# A minibinder against a Spo0A C-terminal domain

The site on this target sets a mixed chemical problem: an exposed strand and a neighboring helical surface, with greasy side chains scattered among charged and polar ones. A binder has to pair with backbone groups and cover the nonpolar patches while leaving the charges access to water or to a partner.

The target is a sporulation initiation factor Spo0A C-terminal domain-containing protein from a Clostridiales bacterium. All structures and binding effects described here are inferred by computation, and none is measured.

Target sequence: MNKTIVKKESTKEFIELKTEDKEKQKDIIITNIIHSMCMPANLKGYYYIRDAIKMVVNDVEYISEVTKMLYPEIAEKYKTLSSKVERAIRTAISITFDRGNIEELSKYFDAKYFESDKKPKNSEFIANIAEKVKFEIE

Starting design: GPNLSKFFDVLKSKNAKIKKARLEREKEPDKYHYVVVVEVDYDGETEVYEFEFDLPESEGSKTFVIHTFRDDKGNKLIVSYNAEEKTADLTILN

This is the structural model for those sequences.
Amino acid sequence: MNKTIVKKESTKEFIELKTEDKEKQKDIIITNIIHSMCMPANLKGYYYIRDAIKMVVNDVEYISEVTKMLYPEIAEKYKTLSSKVERAIRTAISITFDRGNIEELSKYFDAKYFESDKKPKNSEFIANIAEKVKFEIE
Amino acid sequence: GPNLSKFFDVLKSKNAKIKKARLEREKEPDKYHYVVVVEVDYDGETEVYEFEFDLPESEGSKTFVIHTFRDDKGNKLIVSYNAEEKTADLTILN
Repeated sequence: MNKTIVKKESTKEFIELKTEDKEKQKDIIITNIIHSMCMPANLKGYYYIRDAIKMVVNDVEYISEVTKMLYPEIAEKYKTLSSKVERAIRTAISITFDRGNIEELSKYFDAKYFESDKKPKNSEFIANIAEKVKFEIE
Repeated sequence: GPNLSKFFDVLKSKNAKIKKARLEREKEPDKYHYVVVVEVDYDGETEVYEFEFDLPESEGSKTFVIHTFRDDKGNKLIVSYNAEEKTADLTILN
């Protein structure tokens, strides 16, 4: 029986915990999830997607009413058209699946979504992330 | 747990407030071990609360980690950690 005394390296990390209210915690969680996927922040769709996820987290009806409620509300905020919001979101998702972090994406999407021509629809992308955010917060 | 329930009960007191909080993170052979440490000032005394959780290596090595402590009354302590930025956030839903 060998007893080994190993000189312990300092592997313990200490990180200050900043206290935040619920609404800011939602913003932090959503932004960190999207950032971890490596979605380019210079895309208009990046900001539309963050807003869309938060809207669905706050009211799940938005995912059933993407054309009637979700896209128009975002379009109004950004002074643009619903059709442009839809297209910008779709483009940002496509770029993220083509060039983003697949390991991080796999936390939210089944393996089938990484096959050629199988990228999620806008509503699927938004709903999957919103569901995970809600699980942590609600 | 009883420790978490006591923590929430103390924080509902009008004289209690959080002085500071930290996340301790340590890699072990097959997991990451986390300790949430919250210092609470209450009636002129400082009380220290510790809440622990583990993640398997596959989860704890990810860029972003979220963990929620829940009691049986619907109160929540939500911890998030960004390994790239080395930032951590705490939310109390009480």

The 94-residue binder uses its first and sixth strands to pair with the target's backbone between Glu13 and Glu20. Its fourth and fifth strands face the target's helices, around Gln25 to His35 and Phe135 to Ile137. Every mutation is in the binder, and each variant is made from, and compared with, the running best.

## D89N

Here D89N raises predicted binding. The binder's Asp89, on strand 6, rests against the target's Glu20 and Ile28, putting two negative charges close together. Asn89 keeps those contacts with a neutral side chain of similar shape, so relief of repulsion is the likely benefit. The binder's Thr91 also gains a hydrogen bond to the target's Gln25. This variant becomes the running best.

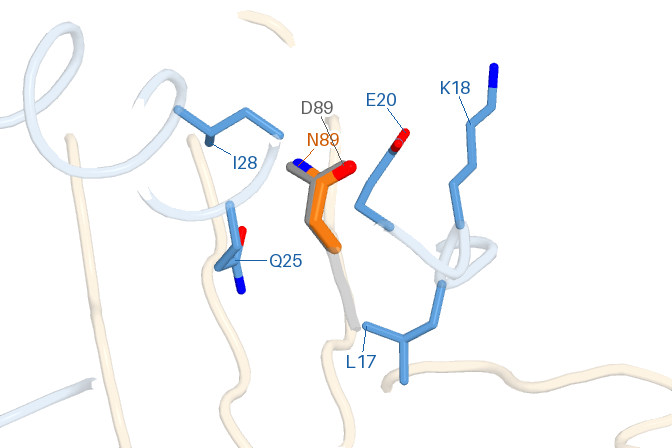
D89N near the target's Glu20, Gln25 and Ile28, with the old side chain in gray, the new one in orange and target residues in blue. In every panel, a dashed line is a polar contact in that particular model; only those that persist from model to model count as bonds in the text.

## I78K

I78K is predicted to be strongly unfavorable for binding. The binder's Ile78, on strand 5, nestles against the target's Gln25 and Ile137. With lysine, no reliable complex emerges, so there are no new contacts to inspect. A charge probably fares badly where a branched hydrocarbon covers a partly nonpolar surface. Ile78 stays.

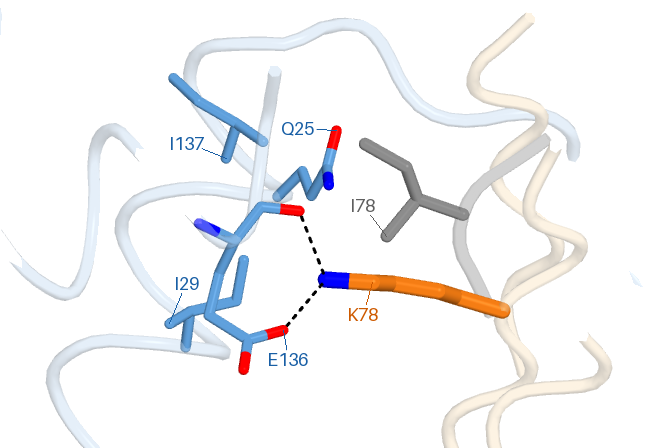
I78K beside the target's Gln25, Ile29, Glu136 and Ile137.

## R22K

If the binder undergoes R22K, its complex with the target is expected to form about as readily. On strand 1, the old arginine and the new lysine both lean on the target's Phe14. Each is long and positively charged, which may make them interchangeable here. The running best is unchanged.

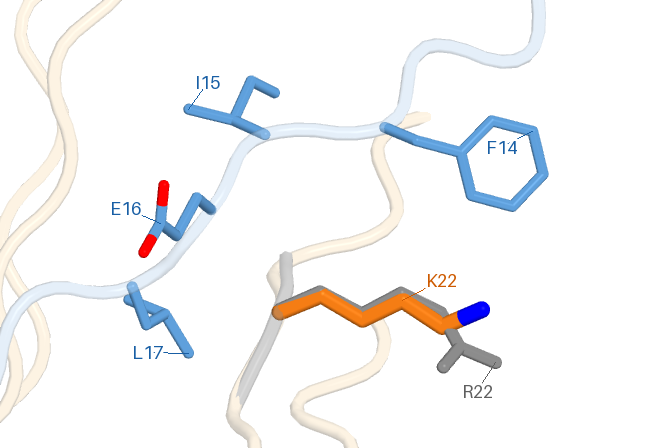
R22K alongside the target's Phe14 to Leu17.

## L93K

Grafting L93K onto the running best greatly loosens its predicted grip on the target. The binder's Leu93, on strand 6, lies against the target's Lys22, and the variant cannot be placed on the target with confidence. Leucine can cover the hydrocarbon stem of a lysine, whereas a second lysine would plausibly bring repulsion. Leu93 is retained.

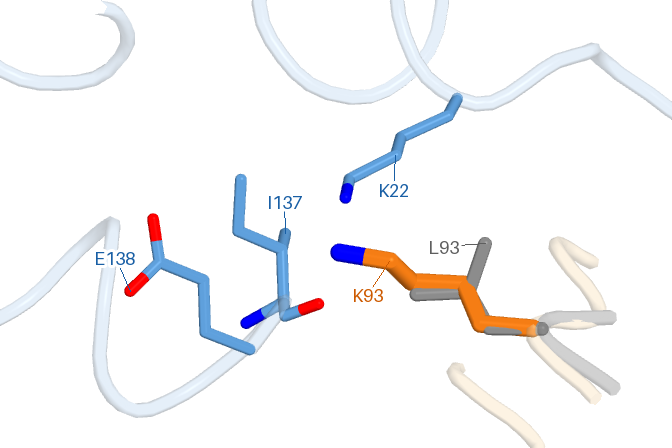
L93K, with the variant laid onto the earlier design's pose, near the target's Lys22, Ile137 and Glu138.

## R22H

Here R22H keeps modelled binding roughly steady. The binder's His22 touches the target's Phe14, as arginine does. Since histidine is shorter and mostly neutral, this position seems to need neither a long reach nor a full positive charge. The mutation is not carried forward.

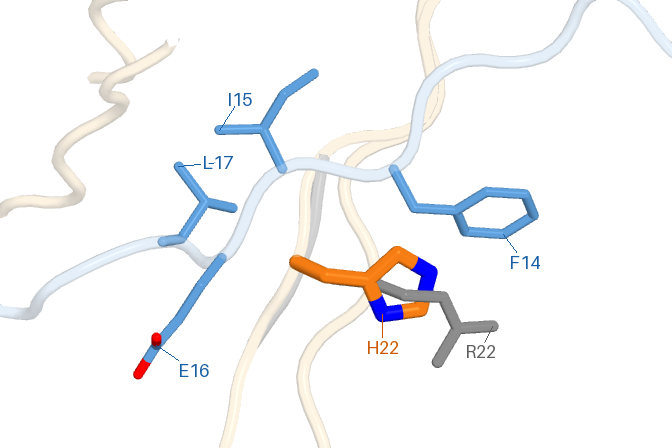
R22H alongside the target's Phe14 to Leu17.

## S80T

S80T is computed to be favorable for binding. The binder's Ser80, on strand 5, only grazes the target's Gln25 and Ile28. Thr80 hydrogen bonds to Gln25 and sits against both it and Ile29, while the binder's Ile78 gains a backbone hydrogen bond to Gln25. Threonine seems suited to this mixed patch because it offers a hydroxyl for the amide and a methyl for the nonpolar surface; its branched shape also favors strands. S80T joins D89N in the running best.

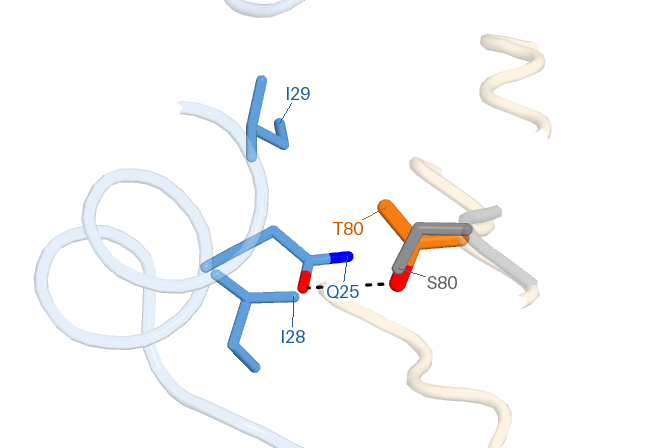
S80T facing the target's Gln25, Ile28 and Ile29.

## F64I

If the binder undergoes F64I, its complex is predicted to form far less readily. The binder's Phe64, on strand 4, spreads over the target's Ile28, Ile29 and Asn32. Ile64 meets Asn32 and His35 instead, and the binder's Thr80 loses its hydrogen bond to Gln25 and shifts from Ile29 to Ile28. New contacts near the target's C-terminus do not compensate. Isoleucine apparently lacks the reach and flat face to cover this patch, so Phe64 stays.

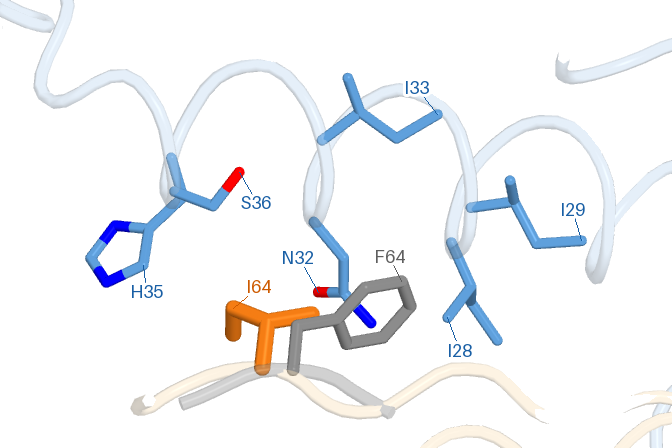
F64I against the target's Ile28, Ile29, Asn32 and His35.

## L23E

Grafting L23E onto the running best sharply weakens its modelled hold on the target. The binder's Leu23, on strand 1, makes a backbone hydrogen bond with the target's Ile15 and presses its side chain against Leu17. The glutamate variant yields no trustworthy arrangement. Burying a carboxylate against leucine is probably costly and may disrupt the strand pairing too. The mutation is dropped.

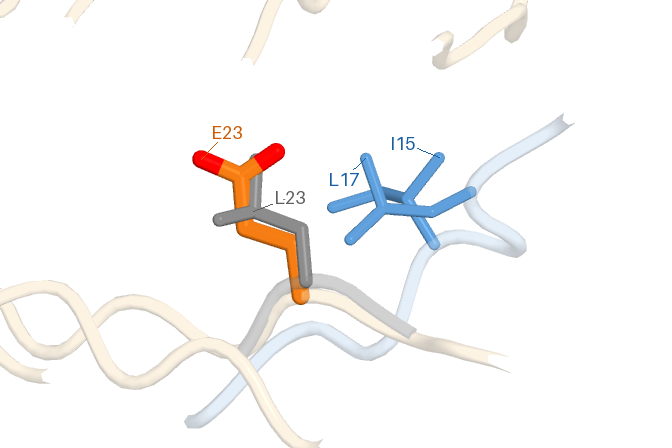
L23E, with the variant laid onto the earlier design's pose, near the target's Ile15 and Leu17.

## A21F

Here A21F lowers predicted binding by a large margin. The binder's Ala21, also on strand 1, pairs its backbone with the target's Leu17 and tucks against that residue. With phenylalanine, the placement of the binder becomes uncertain. The ring is nonpolar, but it may be too large to let the backbones stay close. Ala21 remains.

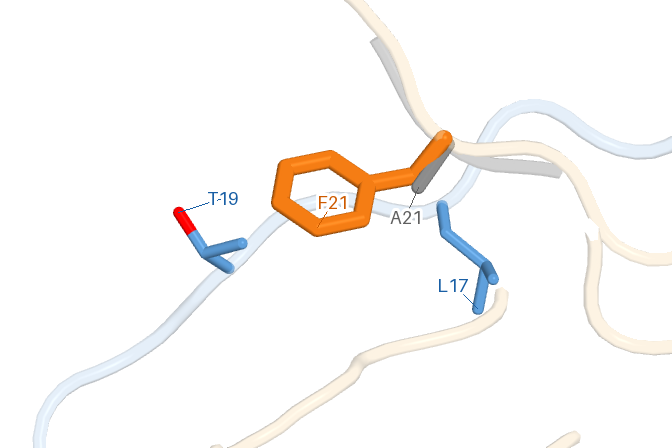
A21F beside the target's Leu17 and Thr19.

## A88M

A88M is expected to be highly unfavorable for binding. The binder's Ala88, on strand 6, fits against the target's Ile15 and Leu17 and makes a backbone hydrogen bond with Lys18. No dependable complex is obtained with methionine. Crowding is again a reasonable inference, even for a flexible side chain. The running best keeps alanine.

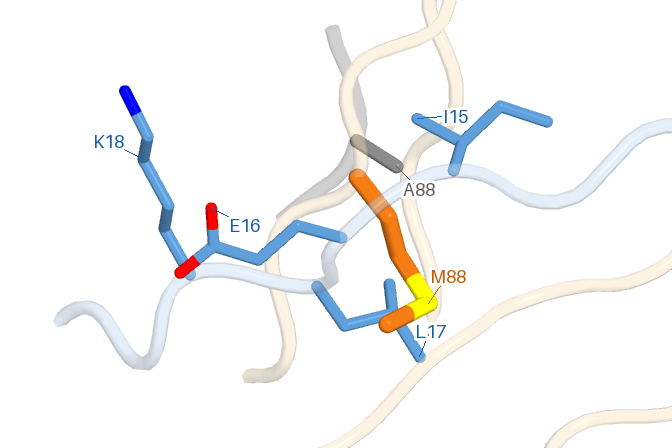
A88M, with the variant laid onto the earlier design's pose, near the target's Ile15 to Lys18.

## E26L, R70Y and T80S

If the binder undergoes E26L, R70Y and T80S together, its complex is predicted to form much less readily. In the running best, Glu26 on strand 1 touches the target's Lys12, Arg70 on strand 4 hydrogen bonds to the target's backbone at Phe135, Glu136 and Glu138, and Thr80 engages the target's Gln25 and Ile29. The variant has no well-defined binding position.

T80S undoes an earlier gain, and tyrosine is unlikely to reproduce arginine's spread of hydrogen bonds, but the loss cannot be assigned to any one mutation. None is kept.

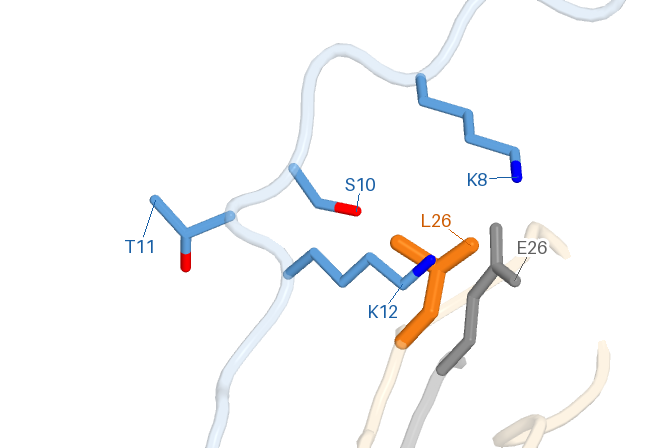
E26L near the target's Lys8, Ser10, Thr11 and Lys12.

## E26K, V38I and L77M

Grafting E26K, V38I and L77M onto the running best improves its predicted grip on the target. The binder's Lys26 lies against the target's Lys12, as glutamate does. Binder positions 38, on strand 2, and 77, on strand 5, have no lasting target contact before or after. Elsewhere, the binder's Arg70 settles against the target's Phe135, and its Lys76 gains a hydrogen bond to the backbone of Glu138.

The contacts at the mutated positions do not explain the gain. A small adjustment of the binder's sheet is possible, but no mutation can be credited alone. All three enter the running best.

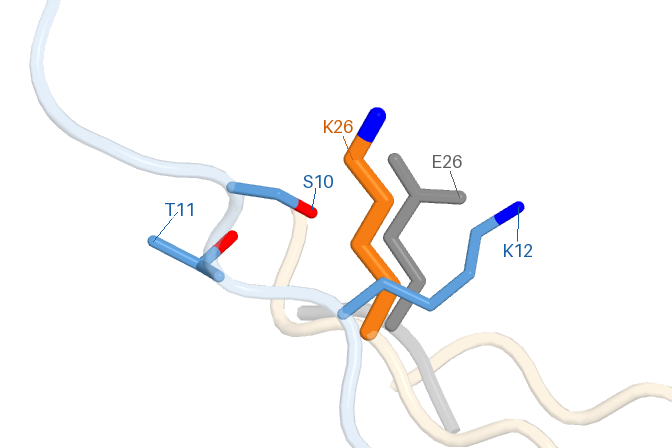
E26K near the target's Ser10, Thr11 and Lys12.

## R22W, L23I and K62R

Here R22W, L23I and K62R together leave computed binding about level. The binder's Trp22 rests on the target's Phe14, which Arg22 only brushes in the current model. Its Ile23 preserves the backbone pairing and touches the target's Ile15 as well as Leu17. In a binder loop, Arg62 repeats lysine's salt bridge to the target's Glu104 and its closeness to the like-charged Lys107.

Elsewhere, the binder's Phe64 loses contact with the target's Ile28, and contacts at the target's C-terminus rearrange. The mutations may each be neutral or may offset one another. They are not adopted.

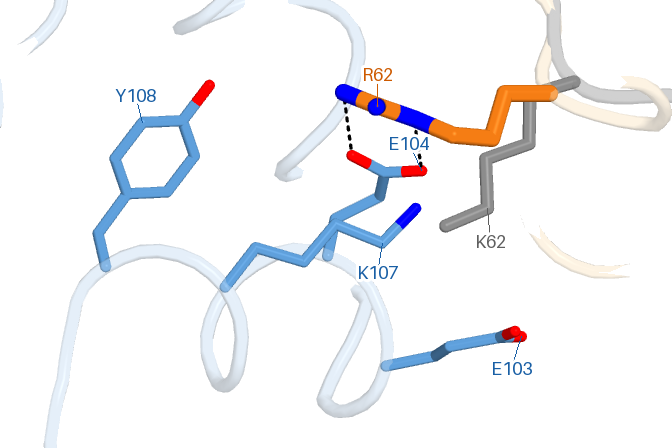
K62R near the target's Glu103, Glu104, Lys107 and Tyr108.

## F64Y

F64Y is predicted to be unfavorable for binding. The binder's Tyr64 leaves the target's Ile28 and Ile29 and lies against Asn32 and His35. Hydrogen bonds from the binder's Thr80 to Gln25 and from its Asn82 to Asn32 disappear, although its Arg70 gains a salt bridge to the target's Glu136. The added hydroxyl probably suits the isoleucine patch poorly and draws the ring toward polar neighbors. Phe64 is kept.

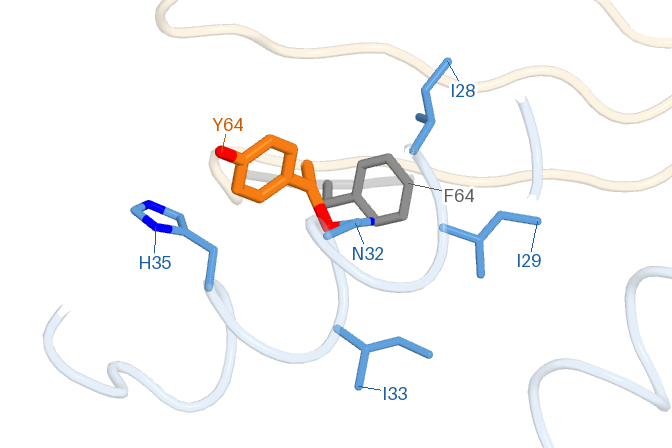
F64Y against the target's Ile28, Ile29, Asn32 and His35.

## S5D, K26E and F64Y

If the binder undergoes S5D, K26E and F64Y, its complex is expected to form less readily. Position 5, in the binder's first helix, has no stable target contact with either residue, and the restored Glu26 still touches the target's Lys12. The binder's Tyr64 again leaves the target's isoleucines, now meeting Asn32, His35 and Ser36 and hydrogen bonding to His35. The result resembles F64Y alone, suggesting that the new bond does not repay the lost nonpolar contact. The running best stands.

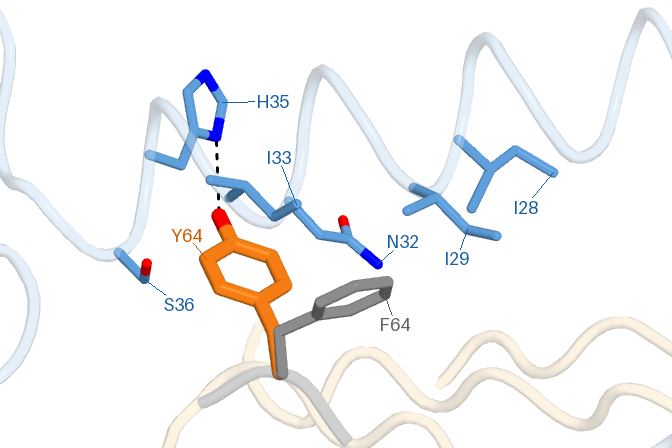
F64Y, in the variant with S5D and K26E, near the target's Ile28, Ile29, Asn32, His35 and Ser36.

## K26E, F64Y and N75G

Grafting K26E, F64Y and N75G onto the running best severely loosens its modelled grip. The binder's Glu26 and Tyr64 make the same contacts as in the preceding variant, while position 75, on strand 5, stays clear of the target as either asparagine or glycine. The binder's Thr80 and Asn82 lose their hydrogen bonds to the target's Gln25 and Asn32. Glycine may make the strand less stable, but this variant also lacks S5D, so the cause of the larger drop is unresolved. These mutations are discarded.

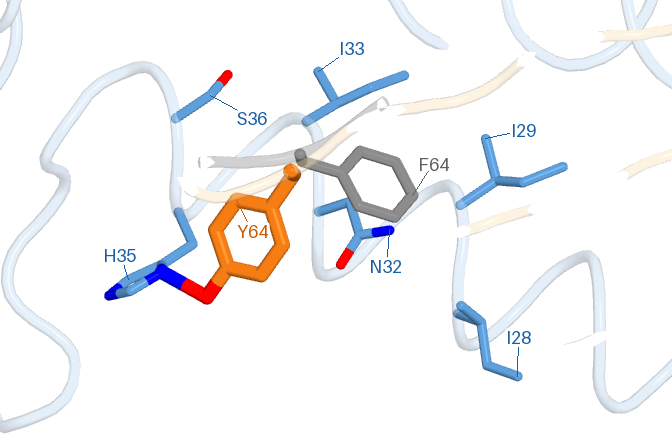
F64Y, in the variant with K26E and N75G, near the target's Ile28, Ile29, Asn32, His35 and Ser36.

## The design with E26K, V38I, L77M, S80T and D89N

The overall best carries these five mutations. It is predicted to bind far better than the starting design, and its interface is modelled with confidence.

Final design: GPNLSKFFDVLKSKNAKIKKARLERKKEPDKYHYVVVIEVDYDGETEVYEFEFDLPESEGSKTFVIHTFRDDKGNKMIVTYNAEEKTANLTILN

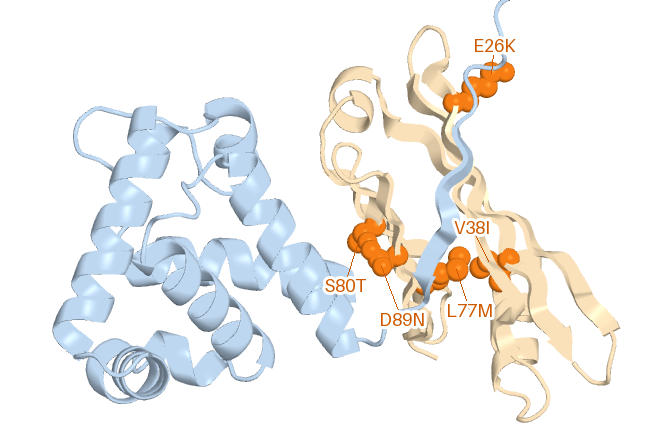
The whole final complex, with the target in pale blue, the binder in pale orange and the side chains that differ from the start as orange spheres.

## What this target wants from a binder

Along the target's strand, the predictions favor close backbone pairing backed by nonpolar side chains of the right size. That means alanine at binder positions 21 and 88 and an aliphatic residue such as leucine at 23, all against the target's Leu17. Binder position 22, beside the target's Phe14, accepts varied side chains.

On the helical surface, they favor phenylalanine at binder position 64 over the target's Ile28 and Ile29, isoleucine at 78 against Gln25 and Ile137, and leucine at 93 beside Lys22. The preferred polar residues are threonine at 80, which serves both the target's Gln25 and Ile29, and neutral asparagine at 89 next to its Glu20. The best model also uses the binder's Arg70 and Lys76 to hold the target's C-terminal backbone, though neither is tested alone.

The predictions argue against bulk at binder positions 21 and 88, glutamate at 23, lysine at 78 or 93, and aspartate at 89. At 64, they disfavor both isoleucine and tyrosine, each of which gives up the target's isoleucine patch for its more polar neighbors.